# Nanobody mutations against a universal stress protein

The target was a universal stress protein from a Chloroflexota bacterium, possibly one domain of it. The site combined helical surfaces with neighbouring loops and presented both hydrophobic and charged side chains.

Target sequence: MAWMQRILVPLDGSAFAEVALPHAVALAKQTGASLTLLSVLAPLPPAVLPQGTYLDWPKMQRDLHAETRAYLDGVRQRVAAEGLVVGVDLREGDAAGAIVDTAQALRADVIVMATHGRSGLGRWTLGSVADRVVRSARMPVLLIRPQEAPAE

Starting nanobody: QVQLVESGGGLVQPGGSLRLSCAASGFILLYALMGWFRQDPGKEREFVAALSGGGDETAYADSVKGRFTISRDNAKNTLYLQMNNPKPEDTAVYYCARGPIGRKLRDLSSYPYWGQGTQVTVSS

This is the structural model for those sequences.
């Protein structure tokens, strides 16, 4: 019996984050769950602002928001073409906090997300967002490690 | 609005080092897909290195792995290419490029915005 109805998939446009997507899709296909693709736009560093480079700050914020939305819509279309129910959500603020808050608000049954994997010194390295989500989430978190291919 | 200005090109000896800079304006470099490409006369632009928007993902052409390093300074809104141990075949015009998030790092088509280029010449 599938207990899973709602899966949250945080994405940031990187291939690292997107390694989670095939696993979330496979899980959704097996369970009939819906997917929500979430991106979080973090606050910009103050040091970028004093240079005068960003005189039209509201336009730059709108452009960034529009590009991020277009990215999410593109992913949604590809996933929906596989017969899945897929929504998108775009939040601003602290990434880990927004992921946890969105998971709670949507009553997500699982968060499926990528993390940084490293084995050069024989130890696991967890990215700061993933670490904070795992520590704060009130539902299971499925972490997907990016694979490093051999030099080709 | 969007401008990319490369600098730091010039003549370098094989085995030396050179750092290229790309000053960005009109957009927030931290969130953009950023890349370095290079071009010989009469040929297509060739992928060199890229850095993902919002993340730490990097990609390098096989011919430069271990020798070149892409990085950014968010406070200066500037992208860098550190070129160590350059070879004569690295001689080219180097271009800084910007694309929207979520595009493939290595694909030329991911980058609608380009700088004017800076010449790098590796002496024989």
């Amino acid at each position: 019996m599938a207990w899973m109805q709602r899966i949250l998939v945080p994405l940031d446009g990187s291939a690292f984050a997107e390694v989670a997507l095939p696993h979330a899709v496979a899980l959704a296909k097996q369970t009939g769950a819906s997917l929500t693709l979430l991106s979080v736009l973090a606050p910009l560093p103050p040091a970028v602002l004093p240079q005068g480079t960003y005189l039209d700050w509201p336009k730059m914020q709108r452009d960034l928001h529009a590009e991020t939305r277009a990215y999410l819509d593109g992913v949604r279309q590809r996933v929906a073409a596989e017969g899945l129910v897929v929504g998108v959500d775009l939040r601003e603020g602290d990434a880990a906090g927004a992921i946890v808050d969105t998971a709670q608000a949507l009553r997500a049954d699982v968060i499926v997300m990528a993390t940084h994997g490293r084995s050069g010194l024989g130890r696991w390295t967890l990215g700061s967002v993933a670490d904070r989500v795992v520590r704060s989430a009130r539902m299971p978190v499925l972490l997907i490690r990016p694979q490093e291919a051999p030099a080709e | 609005q969007v401008q990319l200005v490369e600098s730091g090109g010039g003549l370098v000896q094989p085995g030396g080092s050179l750092r290229l800079s790309c000053a960005a304006s009109g957009f927030i470099l931290l969130y953009a897909l950023m890349g370095w490409f290079r071009q010989d006369p009469g040929k297509e632009r060739e992928f060199v290195a890229a850095l993902s928007g919002g993340g730490d993902e990097t990609a390098y052409a096989d011919s430069v792995k271990g020798r070149f390093t892409i990085s950014r300074d968010n406070a200066k809104n500037t992208l860098y290419l550190q070129m160590n141990n350059p070879k004569p075949e690295d001689t080219a015009v180097y271009y800084c490029a910007r694309g929207p998030i979520g595009r493939k790092l290595r694909d030329l088509s991911s980058y609608p915005y380009w700088g004017q280029g800076t010449q790098v010449t590796v002496s024989s």

Nothing was measured: all structures and binding outcomes came from computation. Numbering is sequential along each chain, and mutations are always in the nanobody. The starting design, which could not be placed reliably on the target, was the initial running best. Each round was built on and compared with the running best.

## Round 1: Leu30Lys, Ser52Lys, Gly53Ala

Lysine in place of both Leu30 (CDR1) and Ser52 (CDR2), with alanine in place of Gly53, gave a poorer predicted binder. Neither design had a dependable pose, so contacts offered no explanation.

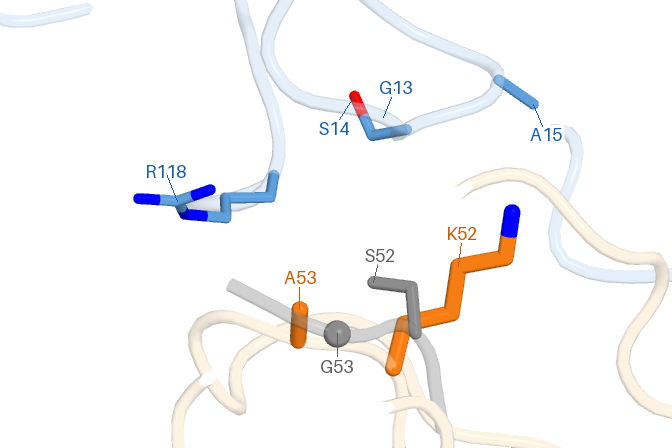
Ser52Lys and Gly53Ala near target Ser14 and Arg118, with old side chains gray, new ones orange and target residues blue. Here and below, any dashes link polar atoms that lie close in one sampled model; the text counts only contacts that most of the models share.

## Round 2: Pro100Arg, Ile101Thr

With arginine in place of Pro100 and threonine in place of Ile101, both in CDR3, the nanobody was a poorer predicted binder. Its placement remained uncertain, and the starting design stayed.

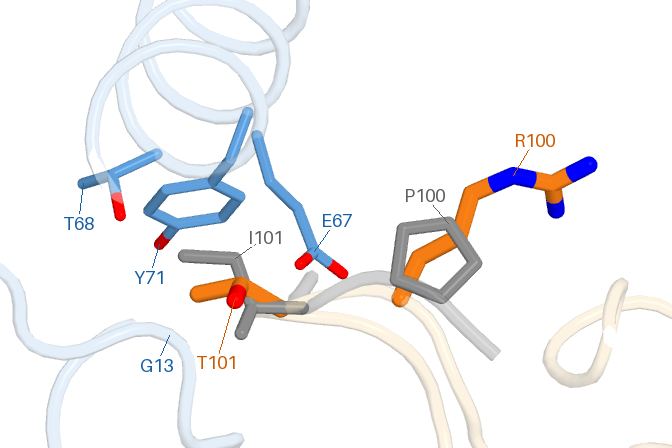
Pro100Arg and Ile101Thr with target Glu67, Thr68 and Tyr71.

## Round 3: Arg103Gly

Glycine in place of Arg103 in CDR3 made a better predicted binder, which became the running best. A credible pose emerged, though Gly103 made no lasting target contact. Removing a bulky, charged side chain may have let the loop settle.

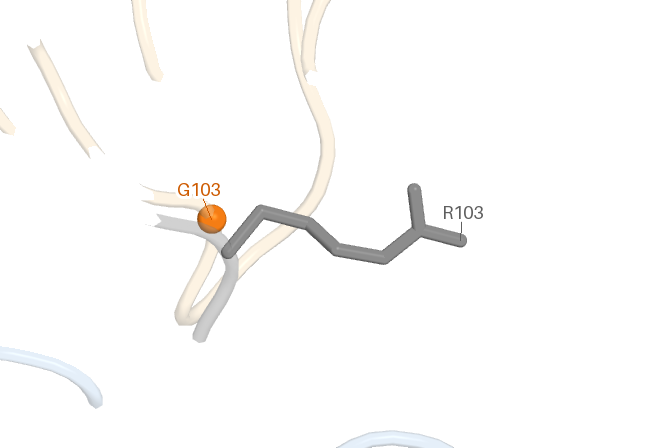
Arg103Gly, with no target residue close enough to draw.

## Round 4: Gly26Pro, Ile28Gly, Leu30Ile

Proline in place of Gly26, glycine in place of Ile28 and isoleucine in place of Leu30 produced a far poorer predicted binder. The pose became unreliable. Gly26 and Leu30 had only grazed the target, but Ile28 had nestled against its Leu44, Trp57 and Met60. Losing that hydrophobic side chain was one plausible cause.

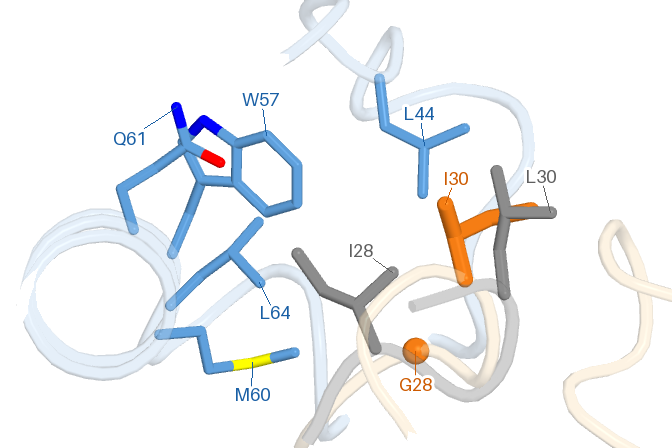
Ile28Gly and Leu30Ile laid onto the earlier pose, near target Leu44, Trp57 and Met60.

## Round 5: Ile28Trp, Glu57Trp, Ile101His

Tryptophan in place of both Ile28 and Glu57, plus histidine in place of Ile101, yielded a poorer predicted binder. No clear pose remained. Besides the Ile28 packing, the mutations disturbed Glu57, which had hydrogen-bonded to the target's Ala15 backbone and rested on Phe16. Ile101 had lain against target Glu67, Thr68 and Tyr71, its backbone hydrogen-bonding to Glu67.

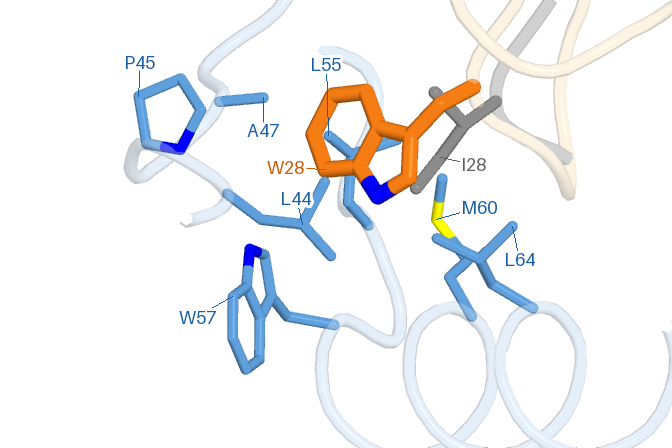
Ile28Trp with target Leu44, Trp57 and Met60.

## Round 6: Tyr31Arg

Arginine in place of Tyr31 in CDR1 left a poorer predicted binder. The tyrosine had packed against target Leu41 and Leu64 and hydrogen-bonded to the Ala42 backbone. With arginine the pose was uncertain, suggesting that the ring helped seat this version of the loop.

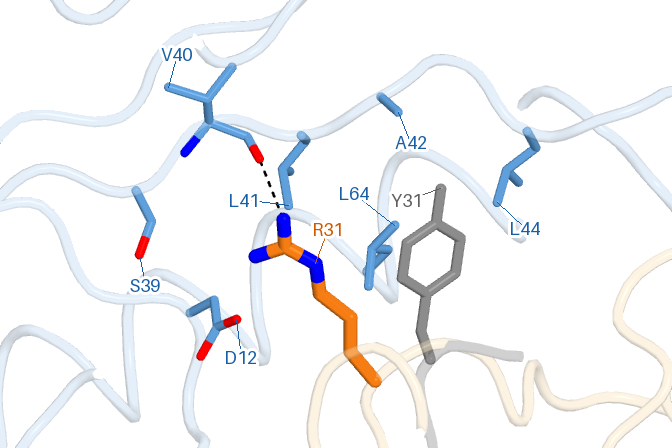
Tyr31Arg with target Leu41, Ala42 and Leu64.

## Round 7: Gly26His, Leu30Phe, Arg106Ser

A far poorer predicted binder came from histidine in place of Gly26, phenylalanine in place of Leu30 and serine in place of Arg106. It had no trustworthy pose. Serine could not keep Arg106's salt bridge to target Glu152, and the two rings may have crowded spots that had lightly touched target Met60 and Leu44.

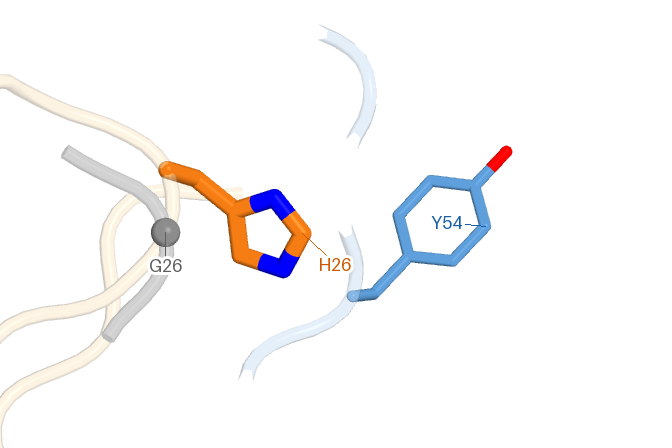
Gly26His with target Tyr54.

## Round 8: Leu30Phe, Gly99Tyr, Ile101Val

Phenylalanine in place of Leu30, tyrosine in place of Gly99 and valine in place of Ile101 made a far poorer predicted binder. Its placement was unresolved. Gly99 had brushed target Glu67, perhaps leaving little room for a ring, while valine offered less packing surface than isoleucine.

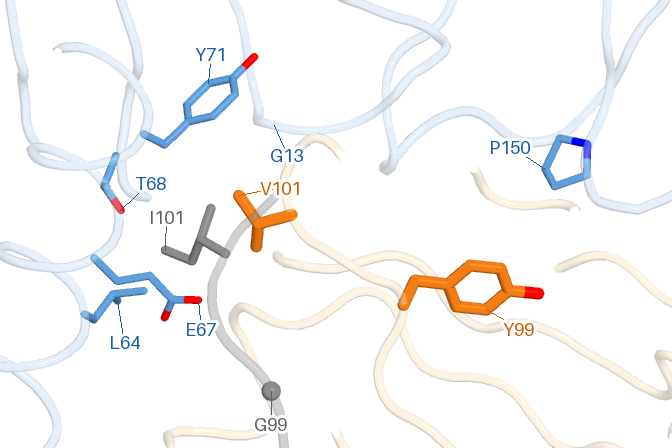
Gly99Tyr and Ile101Val with target Glu67, Thr68 and Tyr71.

## Round 9: Gly53Thr, Arg98Phe, Arg106Lys

The variant with threonine in place of Gly53, phenylalanine in place of Arg98 and lysine in place of Arg106 was a far poorer predicted binder. It lacked a firm pose. Lysine preserved the charge at 106, but phenylalanine could not replace Arg98's salt bridge to target Glu67, a possible reason for the decline.

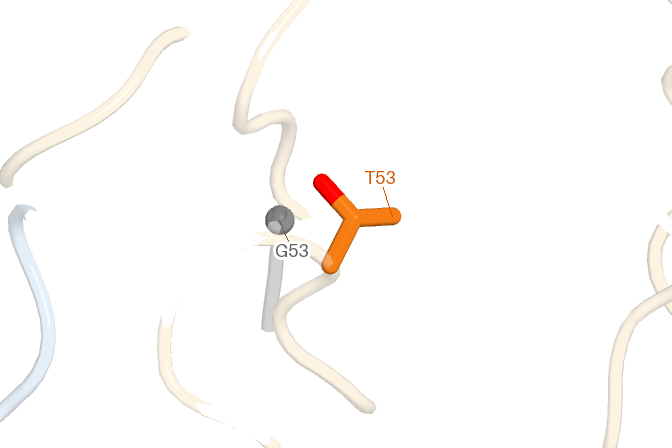
Gly53Thr laid onto the earlier pose, with no target residue close enough to draw.

## Round 10: Gly53Ala, Gly103Arg, Pro112Phe

Alanine in place of Gly53, arginine in place of Gly103 and phenylalanine in place of Pro112 gave a far poorer predicted binder. Of the old residues, only Gly53 had even grazed the target, at Asp12. The loss of a reliable pose was consistent with undoing round 3, though the other mutations may have contributed.

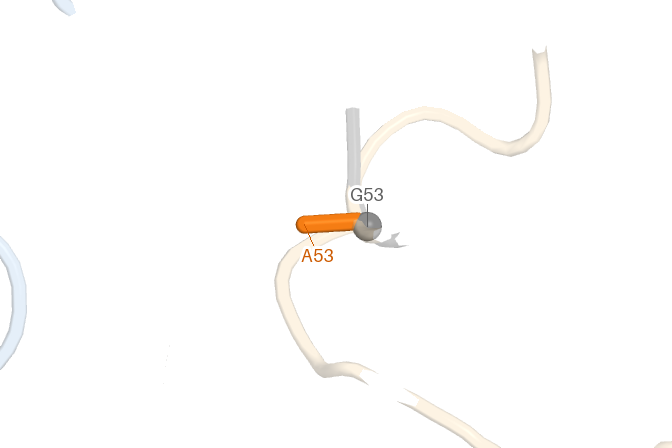
Gly53Ala, with no target residue close enough to draw.

## Round 11: Phe27Lys, Ile28Met, Asp56Tyr

With lysine in place of Phe27, methionine in place of Ile28 and tyrosine in place of Asp56, the design was a far poorer predicted binder. Its pose was doubtful. Phe27 and Asp56 had only skimmed target Met60 and Arg118, respectively. Flexible methionine may have fitted the hydrophobic patch less well than branched isoleucine.

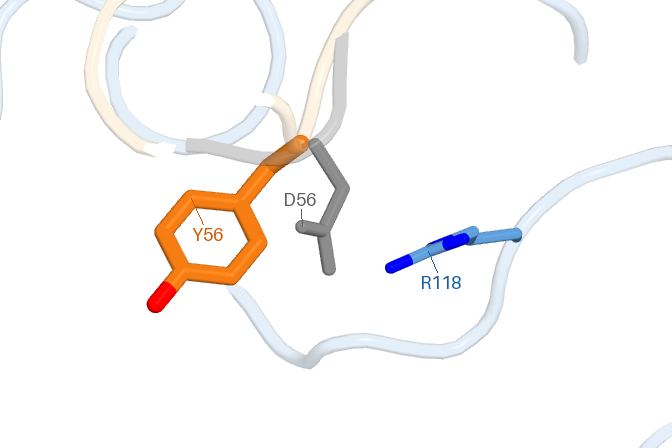
Asp56Tyr laid onto the earlier pose, with target Arg118.

## Round 12: Gly102Ser, Arg106Leu

Serine in place of Gly102 and leucine in place of Arg106 resulted in a far poorer predicted binder. No convincing pose survived. Gly102 had just reached target Gly13 and Tyr71, where a side chain might not fit, and leucine could not pair with target Glu152. The round 3 design remained the running best.

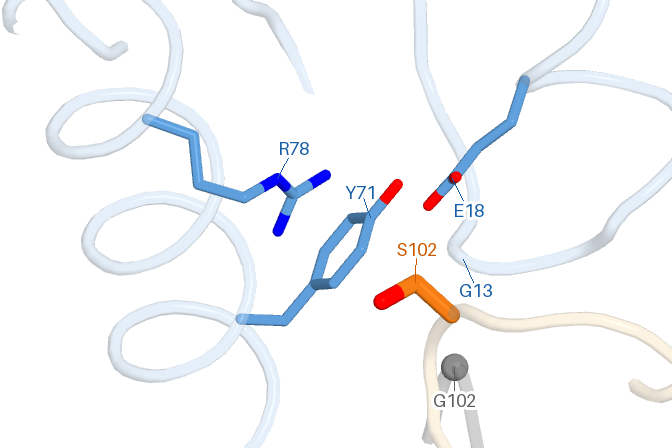
Gly102Ser with target Gly13, Glu18 and Tyr71.

## Round 13: Tyr31Arg, Ala32Tyr, Gly53Lys

Arginine in place of Tyr31, tyrosine in place of Ala32 and lysine in place of Gly53 produced a far better predicted binder. All three were carried forward.

Arg31 kept the hydrogen bond to the target's Ala42 backbone and packed against Leu44 and Leu64. Where Ala32 had made no steady contact, Tyr32 leaned on target Glu67 and hydrogen-bonded to it. Lys53 reached the target's Asp12 backbone with another hydrogen bond.

The pose shifted. Binder Ile28 gained target Pro50, binder Leu30 gained Val48, and binder Ala75 formed a backbone hydrogen bond with Gln51. The binder's Glu57 lost its bond to target Ala15, and its Ile101 left Thr68. Since Arg31 alone had fared worse, its value apparently depended on its partners, whose effects were not separated.

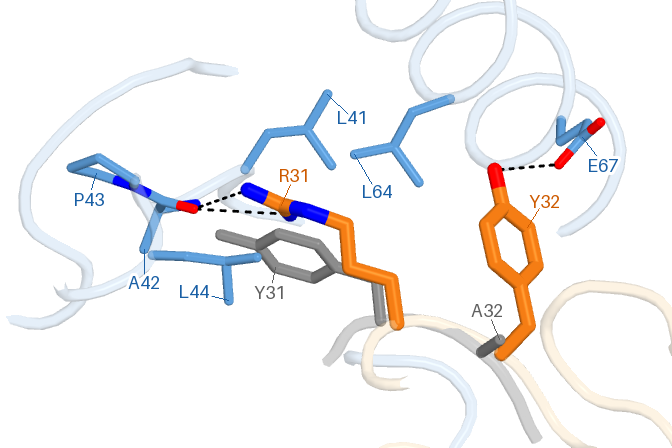
Tyr31Arg and Ala32Tyr with target Ala42, Leu44, Leu64 and Glu67.

## Round 14: Asp56Ser, Ile101Thr, Tyr113His

Serine in place of Asp56, threonine in place of Ile101 and histidine in place of Tyr113 made a far poorer predicted binder. The pose became indeterminate. Asp56 had rested on target His116, and Tyr113 had brushed Glu67. Polar threonine plausibly suited the packing against target Glu67 and Tyr71 less well than isoleucine.

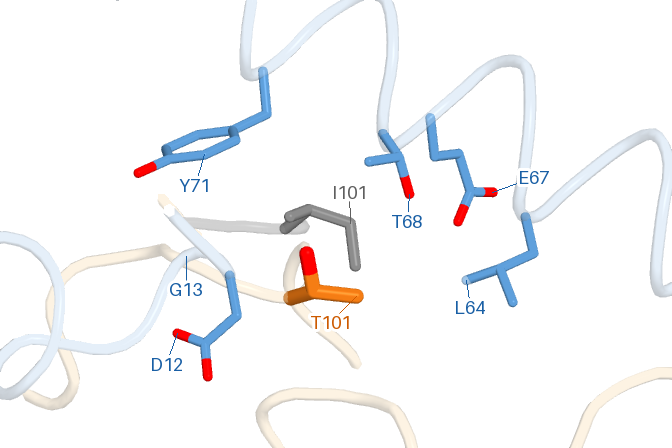
Ile101Thr laid onto the earlier pose, with target Glu67, Thr68 and Tyr71.

## Round 15: Leu30Gln

Glutamine in place of Leu30 was enough to give a far poorer predicted binder. Leucine had packed against target Val48, whereas glutamine found no stable partner, suggesting that this spot needed a nonpolar side chain. The Ala75 bond to target Gln51 also disappeared. New packing of Lys53 on target Asp12 and Ile101 on target Thr68 did not compensate.

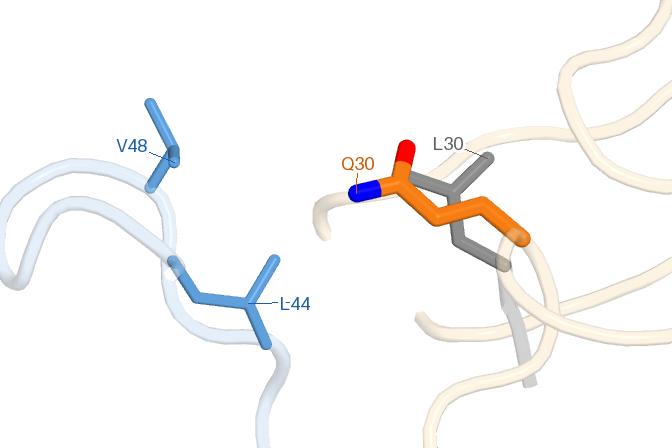
Leu30Gln with target Leu44 and Val48.

## Round 16: Leu30Gln, Ser52Asn

Glutamine in place of Leu30, paired with asparagine in place of Ser52, gave a poorer predicted binder. Gln30 again lost target Val48 and only grazed Pro45, while Asn52 made a faint new contact with target Ser14. Arg31 gained a bond to the target's Pro43 backbone, and Tyr32 reached target Leu64 but lost its Glu67 hydrogen bond. Contacts with target Pro50 and Gln51 also went. The milder decline hinted that Asn52 partly offset the glutamine.

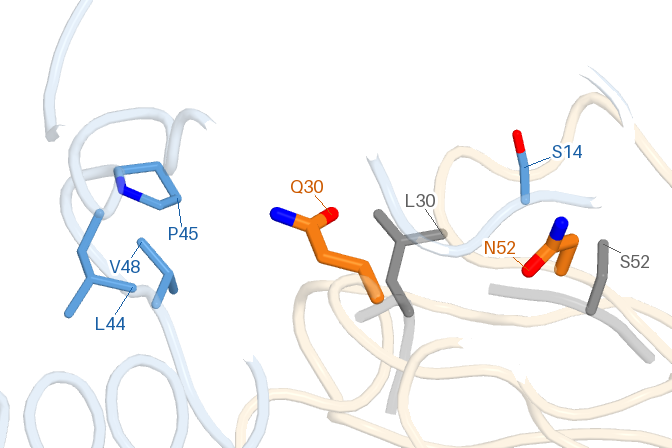
Leu30Gln and Ser52Asn with target Ser14, Pro45 and Val48.

## Round 17: Leu29Phe, Pro100Arg

Phenylalanine in place of Leu29 and arginine in place of Pro100 made a better predicted binder, and both were kept. Neither position held a steady target contact before or after, so any effect was probably indirect, perhaps through loop shape. Ile28 gained target Gln61 and Tyr32 gained target Leu64, while contacts with target Pro50 and Gln51 were lost.

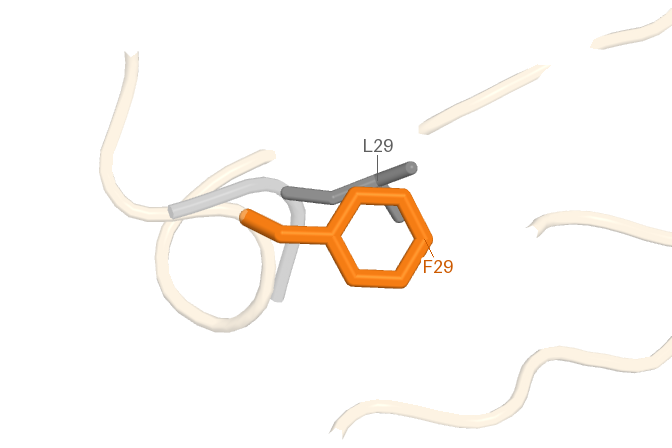
Leu29Phe, with no target residue close enough to draw.

## What this target wants from a binder

The round 17 design was the best overall, a far better predicted binder than the start, with a confidently modelled interface. It carried Phe29, Arg31, Tyr32, Lys53, Arg100 and Gly103 as mutations.

Final nanobody: QVQLVESGGGLVQPGGSLRLSCAASGFIFLRYLMGWFRQDPGKEREFVAALSKGGDETAYADSVKGRFTISRDNAKNTLYLQMNNPKPEDTAVYYCARGRIGGKLRDLSSYPYWGQGTQVTVSS

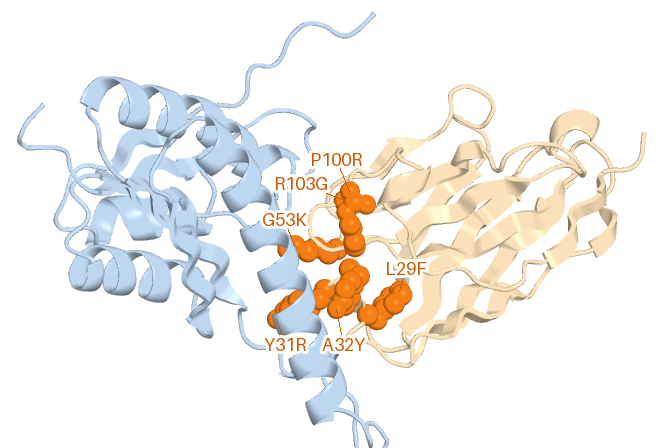
The final complex, with the target pale blue, the binder pale orange and side chains differing from the start as orange spheres.

The predictions favored aliphatic side chains at three binder positions: Ile28 against target Leu44, Trp57, Met60 and Gln61; Leu30 against target Leu44 and Val48; and Ile101 against target Glu67, Thr68 and Tyr71. Binder Tyr32 laid an aromatic ring against target Leu64 and Glu67, and binder Glu57 rested on target Phe16.

Long, basic side chains supplied the polar contacts. Binder Arg98 and Lys104 formed salt bridges with target Glu67 and Glu18, respectively. Binder Arg31 and Lys53, favored together with Tyr32, hydrogen-bonded to the target backbone at Ala42 and Asp12.

The predictions argued most directly against glutamine at binder position 30, arginine rather than glycine at 103, and Arg31 without its partners. Every variant that replaced Ile28, Arg98, Ile101 or Arg106 was also a poorer predicted binder, though always alongside other mutations, so those warnings were less certain.